The starting design is an 86-residue minibinder that lays its third strand along a strand of its target, an alpha/beta fold hydrolase from Actinomycetaceae.

Target sequence: MDLNPRILGPESTAVQHSLVRIAGMFTRVHRIGAPAPGLNRVLVDRPGDDRVTFVLLHGIGLSSTYMLPLAFELARFGEVFIMDLPGSAGLPAPQQHLTIAGFAAVVERAMQINGIEDPILVGHSMGAQIVVELMARRPDRFRRACLVGPPVNAAERNLPTVLARYLQSALYEHANLVRVAVWSYLRSARHWLLATLPALLSYPIEDRIALLDPSANVVILHGEHDYLVSTAWAGYLASLTNGYCAEIPGAAHSTIYNSDDAVARAAASLMTPRERSASQHLPDNGDDDASAQ

Starting binder: MKKKLEQKNKYKQPDGTEKEVTLTFKLDSDDDAVVTVTIPFKTEEEYKKVLKYWLAGNSPLLKIEDKIKMEEAEDGEDVEVDLSPN

Folding the sequences together gives this model.
Amino acid sequence: MDLNPRILGPESTAVQHSLVRIAGMFTRVHRIGAPAPGLNRVLVDRPGDDRVTFVLLHGIGLSSTYMLPLAFELARFGEVFIMDLPGSAGLPAPQQHLTIAGFAAVVERAMQINGIEDPILVGHSMGAQIVVELMARRPDRFRRACLVGPPVNAAERNLPTVLARYLQSALYEHANLVRVAVWSYLRSARHWLLATLPALLSYPIEDRIALLDPSANVVILHGEHDYLVSTAWAGYLASLTNGYCAEIPGAAHSTIYNSDDAVARAAASLMTPRERSASQHLPDNGDDDASAQ
Amino acid sequence: MKKKLEQKNKYKQPDGTEKEVTLTFKLDSDDDAVVTVTIPFKTEEEYKKVLKYWLAGNSPLLKIEDKIKMEEAEDGEDVEVDLSPN
């Protein structure tokens, strides 16, 4: 994976990682695209310009590492926050199972502590359910989202069917990814699945997404070969919003892993004109034709 | 208000070199706390190496996470992430 050097030039090469404890649960927040603040902290306060903020939420069995290519693409436009959910990426698992609402509460609080206001939310798989829950609970704060592969079809919310759909989708995944998934299941994925799978299976996303503010901007993406999130299901969810859905050719359920450019374009399309204009002030755009504009 | 403490410390990078880092500790409520590590870098390549190293379980926050886990086994409300109120 190659990062765009122009985005992370010497003047903006600060890395900020936060461990956040919320009601006895832990999440980790990674901030990318921040200026190099020296002694200034990641923030409770955002900069005083119109730069956009993106918040990326991973799905079950994924981590912030797989979202880094997407994060660096989006960092071209502003700040990008990636969150490791409780029980992921080496964080301690909560003593009790969390619901999607429980995950949303942790994420919302983590955003508040980090001074994140009016973000574009990007959620993959279970992360998309968390995003919908955030938007349904706080329509005054969360109004823009890119939902990538939002599960689960209402008629198929049972373990045997979900497993069958994952297996169908796996026929179109890269073999290396399938091997990693199997190995993770044999080692520690069972513990993680026991903690989170009931939340994913029980979440009524269609009921919650119907409660979004009518002015909310939603884009739903699904892979051409995603049998867990079919074209019909994605289209139905989109019909409950003021947004649209789009198919990513060649992609399966792990769309972010293989399609970070398409996801980045969809998320970036949700920027306001002010945010888009602000992103064009990044230094070092290196164009000798700038006077034409 | 929330207690806030800032501390400079040394961080050993994957290539064995040391960099000065800023640790920020903030107590936001009785149960909510944040610890932030900020490291400036000269190049994108250096940034990628450090980030990959941290995500592999080598973050300077890892020791702080372990301390917090141990204190959660107690019914105390003492020092949150405040590793330095010494």

Every structure and outcome here is computed, and none rests on a binding measurement.

Binder residues A33, V35, V37, I39 and F41 form backbone hydrogen bonds with target R21, L19, H17, V15 and T13, respectively. The binder's first helix rests against target V15, H17, L68 and F72, while binder D28 and D32 form salt bridges with target R109. Each candidate makes substitutions in the parent, the best binder so far.

## Candidate 1: K42E

K42, in the loop after the binder's third strand, only grazes target P10. With glutamate there, the candidate performs on a par with the parent in silico and is not kept. The binder shifts, and E42 finds no lasting partner, which may be why reversing the charge matters little.

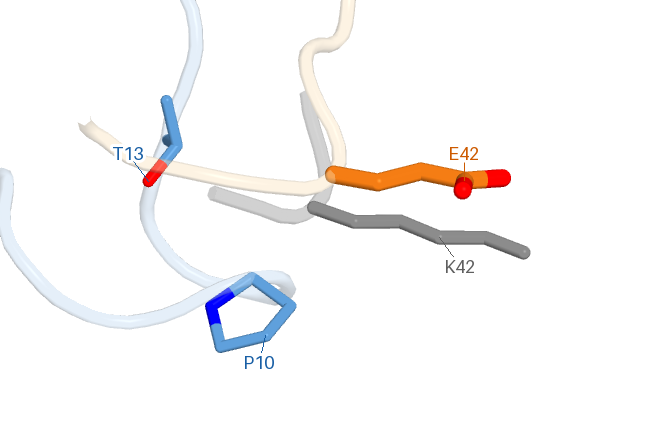
K42E near target P10 and T13, with the old side chain gray, the new one orange and target residues blue. Each close-up shows one of several predicted models, with close polar atoms joined by dashes; the text counts only contacts that most of the models share.

## Candidate 2: V37N and W54Y

Binder V37 pairs with the backbone of target H17, and W54, in the first helix, lies against target V15 and H17. The candidate underperforms in silico, so the parent stays. No reliable bound arrangement emerges. Asparagine suits strands less well than valine, and tyrosine offers less surface than tryptophan, so either could be responsible.

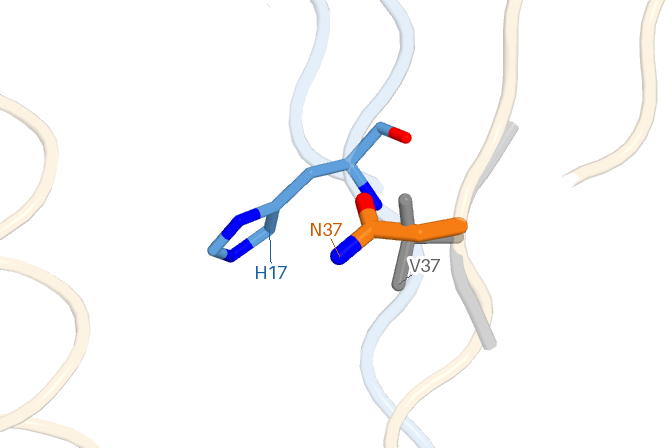
V37N beside target H17.

## Candidate 3: E6S

E6, on the binder's first strand, has no consistent contact with the target. By the model, the serine variant is about as likely to bind, and the parent is retained. Serine makes no stable contact either, suggesting that this position contributes little.

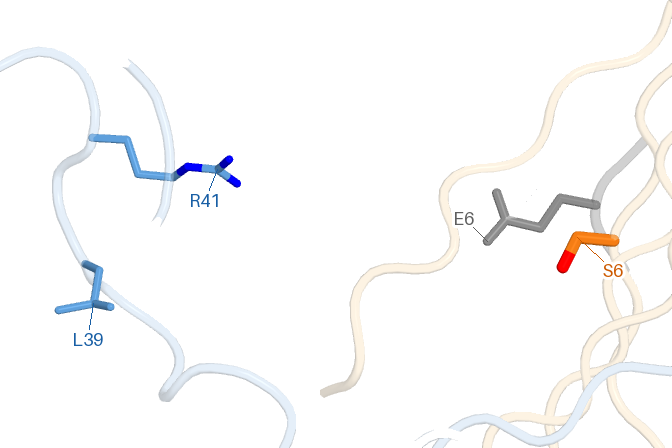
E6S with target L39 and R41.

## Candidate 4: V35L and L51E

Binder V35 pairs with the backbone of target L19, while L51, in the first helix, touches target L68. This candidate outperforms the parent by a wide margin in silico, and both substitutions are carried forward.

L35 keeps the backbone pairing, and E51 lies against target F72 as the binder settles differently. Binder F41, V50 and W54 gain contacts with target A14, V15 and H30, respectively, although D32 leaves target I22. Better seating of the helix may explain the gain, but neither substitution can be credited alone.

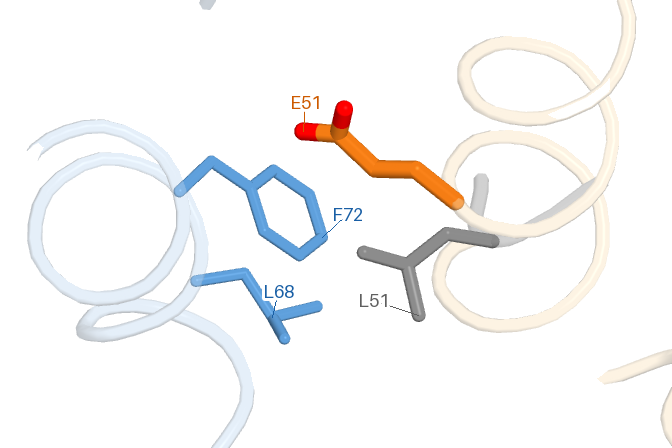
L51E with target L68 and F72, the old binder overlaid on the new pose.

## Candidate 5: I68F

In the parent, I68 of the second helix just brushes target L19. Phenylalanine makes binding less likely, by the model, and is dropped. The larger ring establishes no regular target contact. It may fit poorly within the binder, but the contacts do not settle the cause.

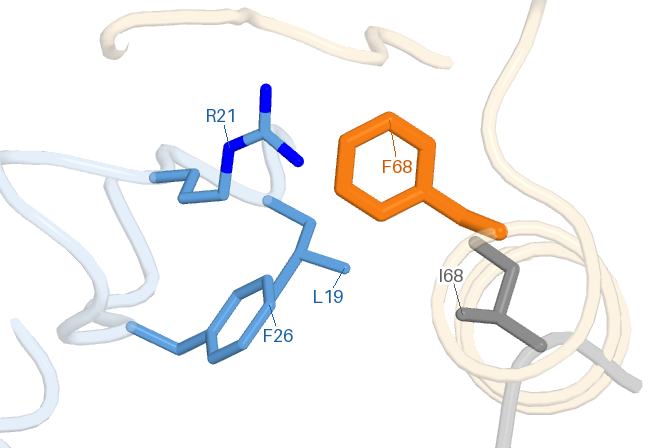
I68F with target L19, R21 and F26, the old binder overlaid on the new pose.

## Candidate 6: L35V and E44W

Binder L35, paired with target L19, returns to valine, and E44, a first-helix residue with no steady partner, becomes tryptophan. In silico, the pair underperforms heavily, leaving the parent in place.

The backbone pairing survives and W44 reaches target L3 and F72, but binder V50 loses target V15 and W54 loses target H30. Both lost contacts first appeared alongside L35, hinting that leucine helps position the helix, though the bulky tryptophan could equally displace it.

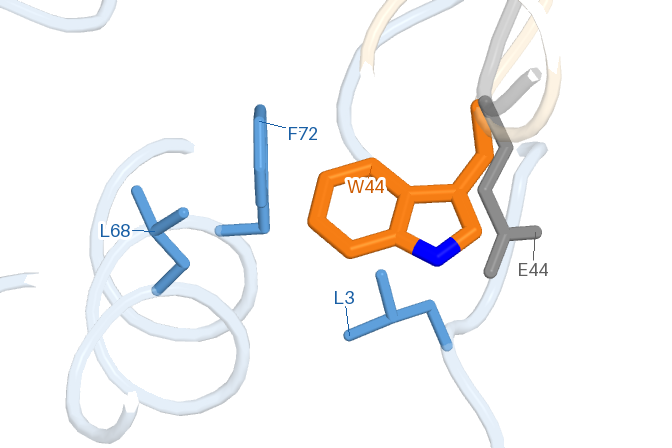
E44W with target L3, L68 and F72, the old binder overlaid on the new pose.

## Candidate 7: D32E and V37I

On the binder's third strand, D32 hydrogen-bonds to the backbone of target A23 and forms a salt bridge with R109, while V37 pairs with target H17. The model rates this candidate less likely to bind, and it is set aside.

E32 retains the salt bridge and I37 the pairing, and binder D31 now bonds to A23 in place of residue 32. However, binder D28 loses its bridge to R109, and W54 and L55 lose target H30 and L68. Either larger side chain might disturb the surrounding fit.

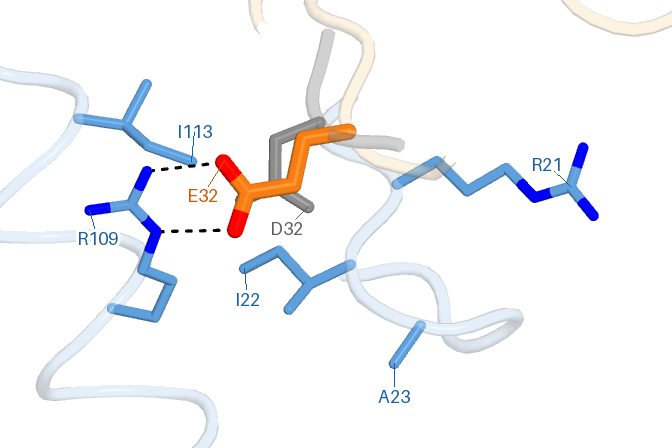
D32E among target R21, I22, A23, R109 and I113.

## Candidate 8: K26H and F41V

K26, on the binder's second strand, lightly touches target I113. Binder loop residue F41 bonds to the backbone of target T13 and covers T13, A14 and V15. The candidate underperforms in silico, and neither substitution is kept. H26 has no lasting contact, while V41 keeps the backbone bond but loses V15. Valine's shorter reach is a plausible cause, though its effect is not isolated.

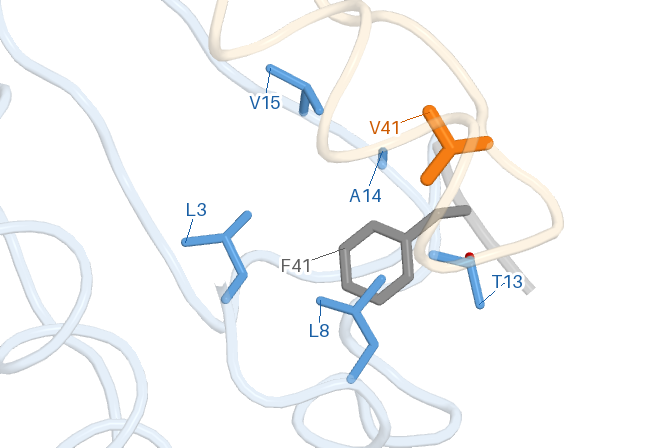
F41V with target T13, A14 and V15.

## Candidate 9: K48R

K48 sits in the binder's first helix without a stable target contact. Arginine leaves the design less likely to bind, by the model, so lysine stays. R48 preserves the charge and also lacks a partner, so the contacts do not explain the decline.

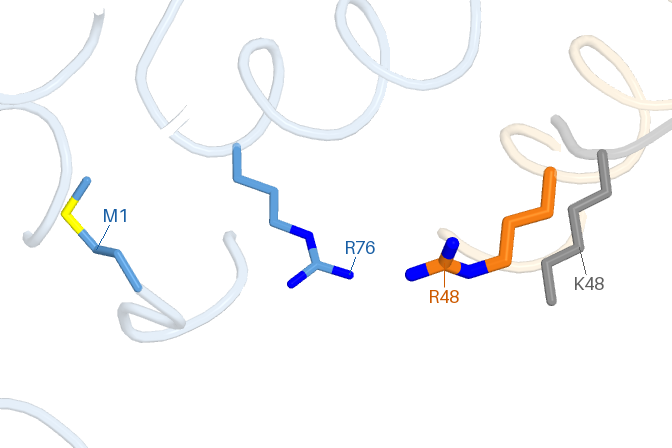
K48R with target M1 and R76.

## Candidate 10: V50Y

V50, in the binder's first helix, rests on target V15. The tyrosine variant strongly outperforms the parent in silico and replaces it.

Y50 still touches V15 and extends to target H17, both packing against it and forming a hydrogen bond. Binder L55 gains target F72, while Y47 releases F72 and F41 stops packing against target T13. Tyrosine probably suits this site because its ring covers nonpolar surface while its hydroxyl can engage the neighboring histidine.

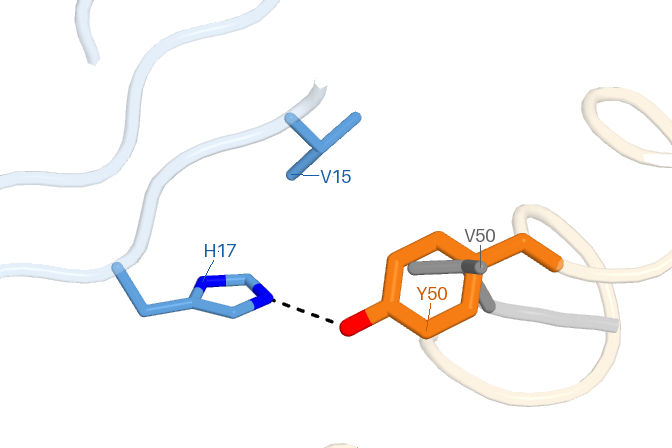
V50Y with target V15 and H17.

## Candidate 11: V37H and I39L

Binder V37 and I39 pair with the backbones of target H17 and V15, and V37 also packs against H17. By the model, binding becomes less likely, and the parent stands. Both backbone pairings persist, but H37 lacks valine's packing. Each substitution also removes a beta-branched side chain, a shape that favors strands, so either may make the strand less stable.

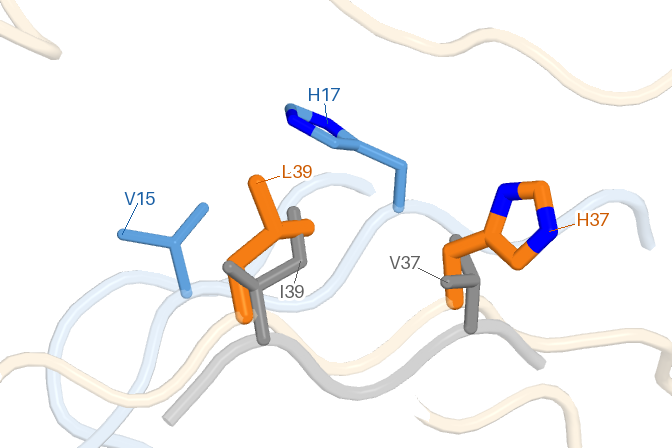
V37H and I39L with target V15 and H17.

## Candidate 12: E51K

E51, in the binder's first helix, lies against target F72. The lysine variant roughly matches the parent in silico, and glutamate is retained. K51 touches the same ring, with some contacts exchanged elsewhere. Both side chains have nonpolar stems, which may matter more here than the sign of the charge.

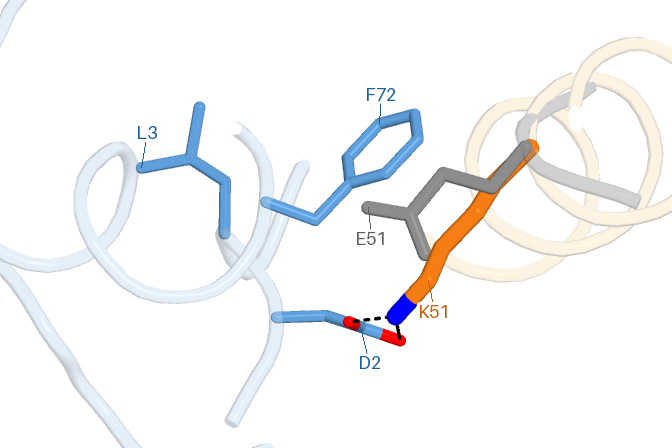
E51K with target D2, L3 and F72.

## Candidate 13: L61N and I64E

Binder loop residue L61 contacts target H17 and R28, and I64, in the second helix, contacts target F26 and P92. The candidate is far less likely to bind, by the model, and is discarded. Neither new residue holds a target contact, the binder shifts, and its Y50 loses both the packing against target V15 and the hydrogen bond to H17. Together, the polar replacements probably remove hydrophobic support for this side of the interface.

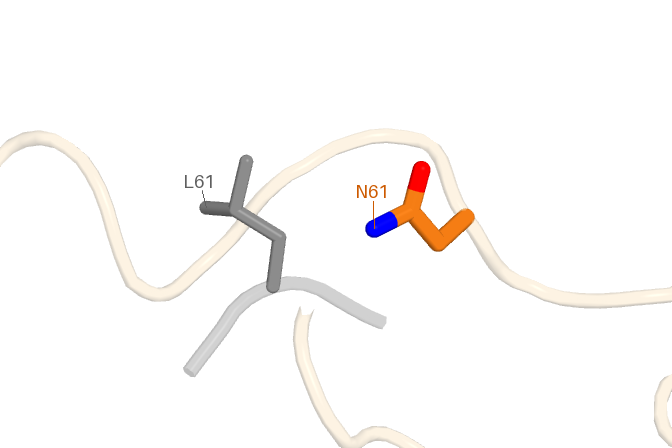
L61N, with the old binder overlaid on the new pose and no target residue near enough to draw.

## Candidate 14: F41P and E80K

Binder F41 bonds to the backbone of target T13 and lies over A14 and V15, whereas E80, in another binder loop, has no regular partner. The candidate underperforms sharply in silico and is not adopted.

P41 touches T13 without the hydrogen bond, and K80 remains unengaged. The binder shifts, Y50 loses its bond to target H17, and W54 loses target V15. Proline has no backbone amide hydrogen to donate, making it the likelier cause, although E80K is not tested separately.

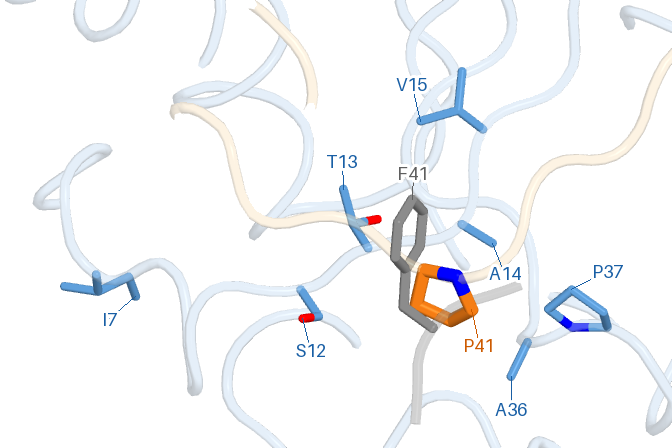
F41P with target S12, T13, A14 and V15.

## What the predictions favor

The best design of the series is candidate 10, which carries V35L, V50Y and L51E and far outperforms the start in silico.

Final binder: MKKKLEQKNKYKQPDGTEKEVTLTFKLDSDDDAVLTVTIPFKTEEEYKKYEKYWLAGNSPLLKIEDKIKMEEAEDGEDVEVDLSPN

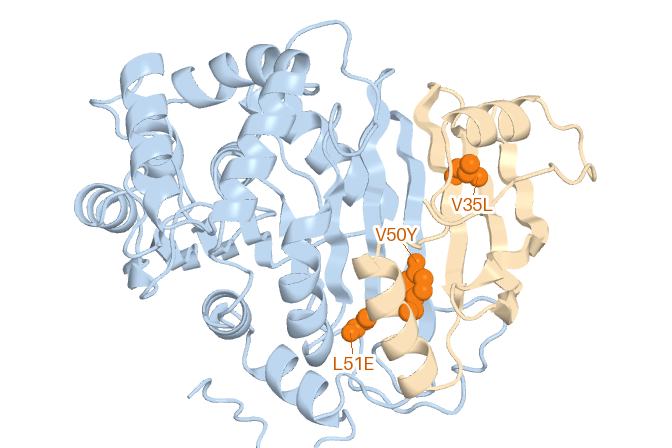
The final complex, with the target pale blue, the binder pale orange and side chains that differ from the start shown as orange spheres.

The predictions favor a binder strand paired along target T13 to R21, with leucine at binder position 35, beta-branched V37 and I39, and a large nonpolar residue at 41 that can donate a backbone hydrogen bond. Binder D28 and D32 supply negative charge beside target R109.

In the first helix, the clearest preference is for tyrosine at 50, spanning target V15 and H17. Binder W54 and L55 cover the hydrophobic patch around target L68 and F72, and position 51 accepts either glutamate or lysine. Nonpolar binder residues at 61 and 64 extend the interface toward target R28 and F26.

The predictions disfavor phenylalanine at binder position 68 and arginine at 48. They also argue against proline or valine at 41, polar residues at 61 and 64, and replacing V37, although these cautions come from paired substitutions whose individual effects remain unresolved.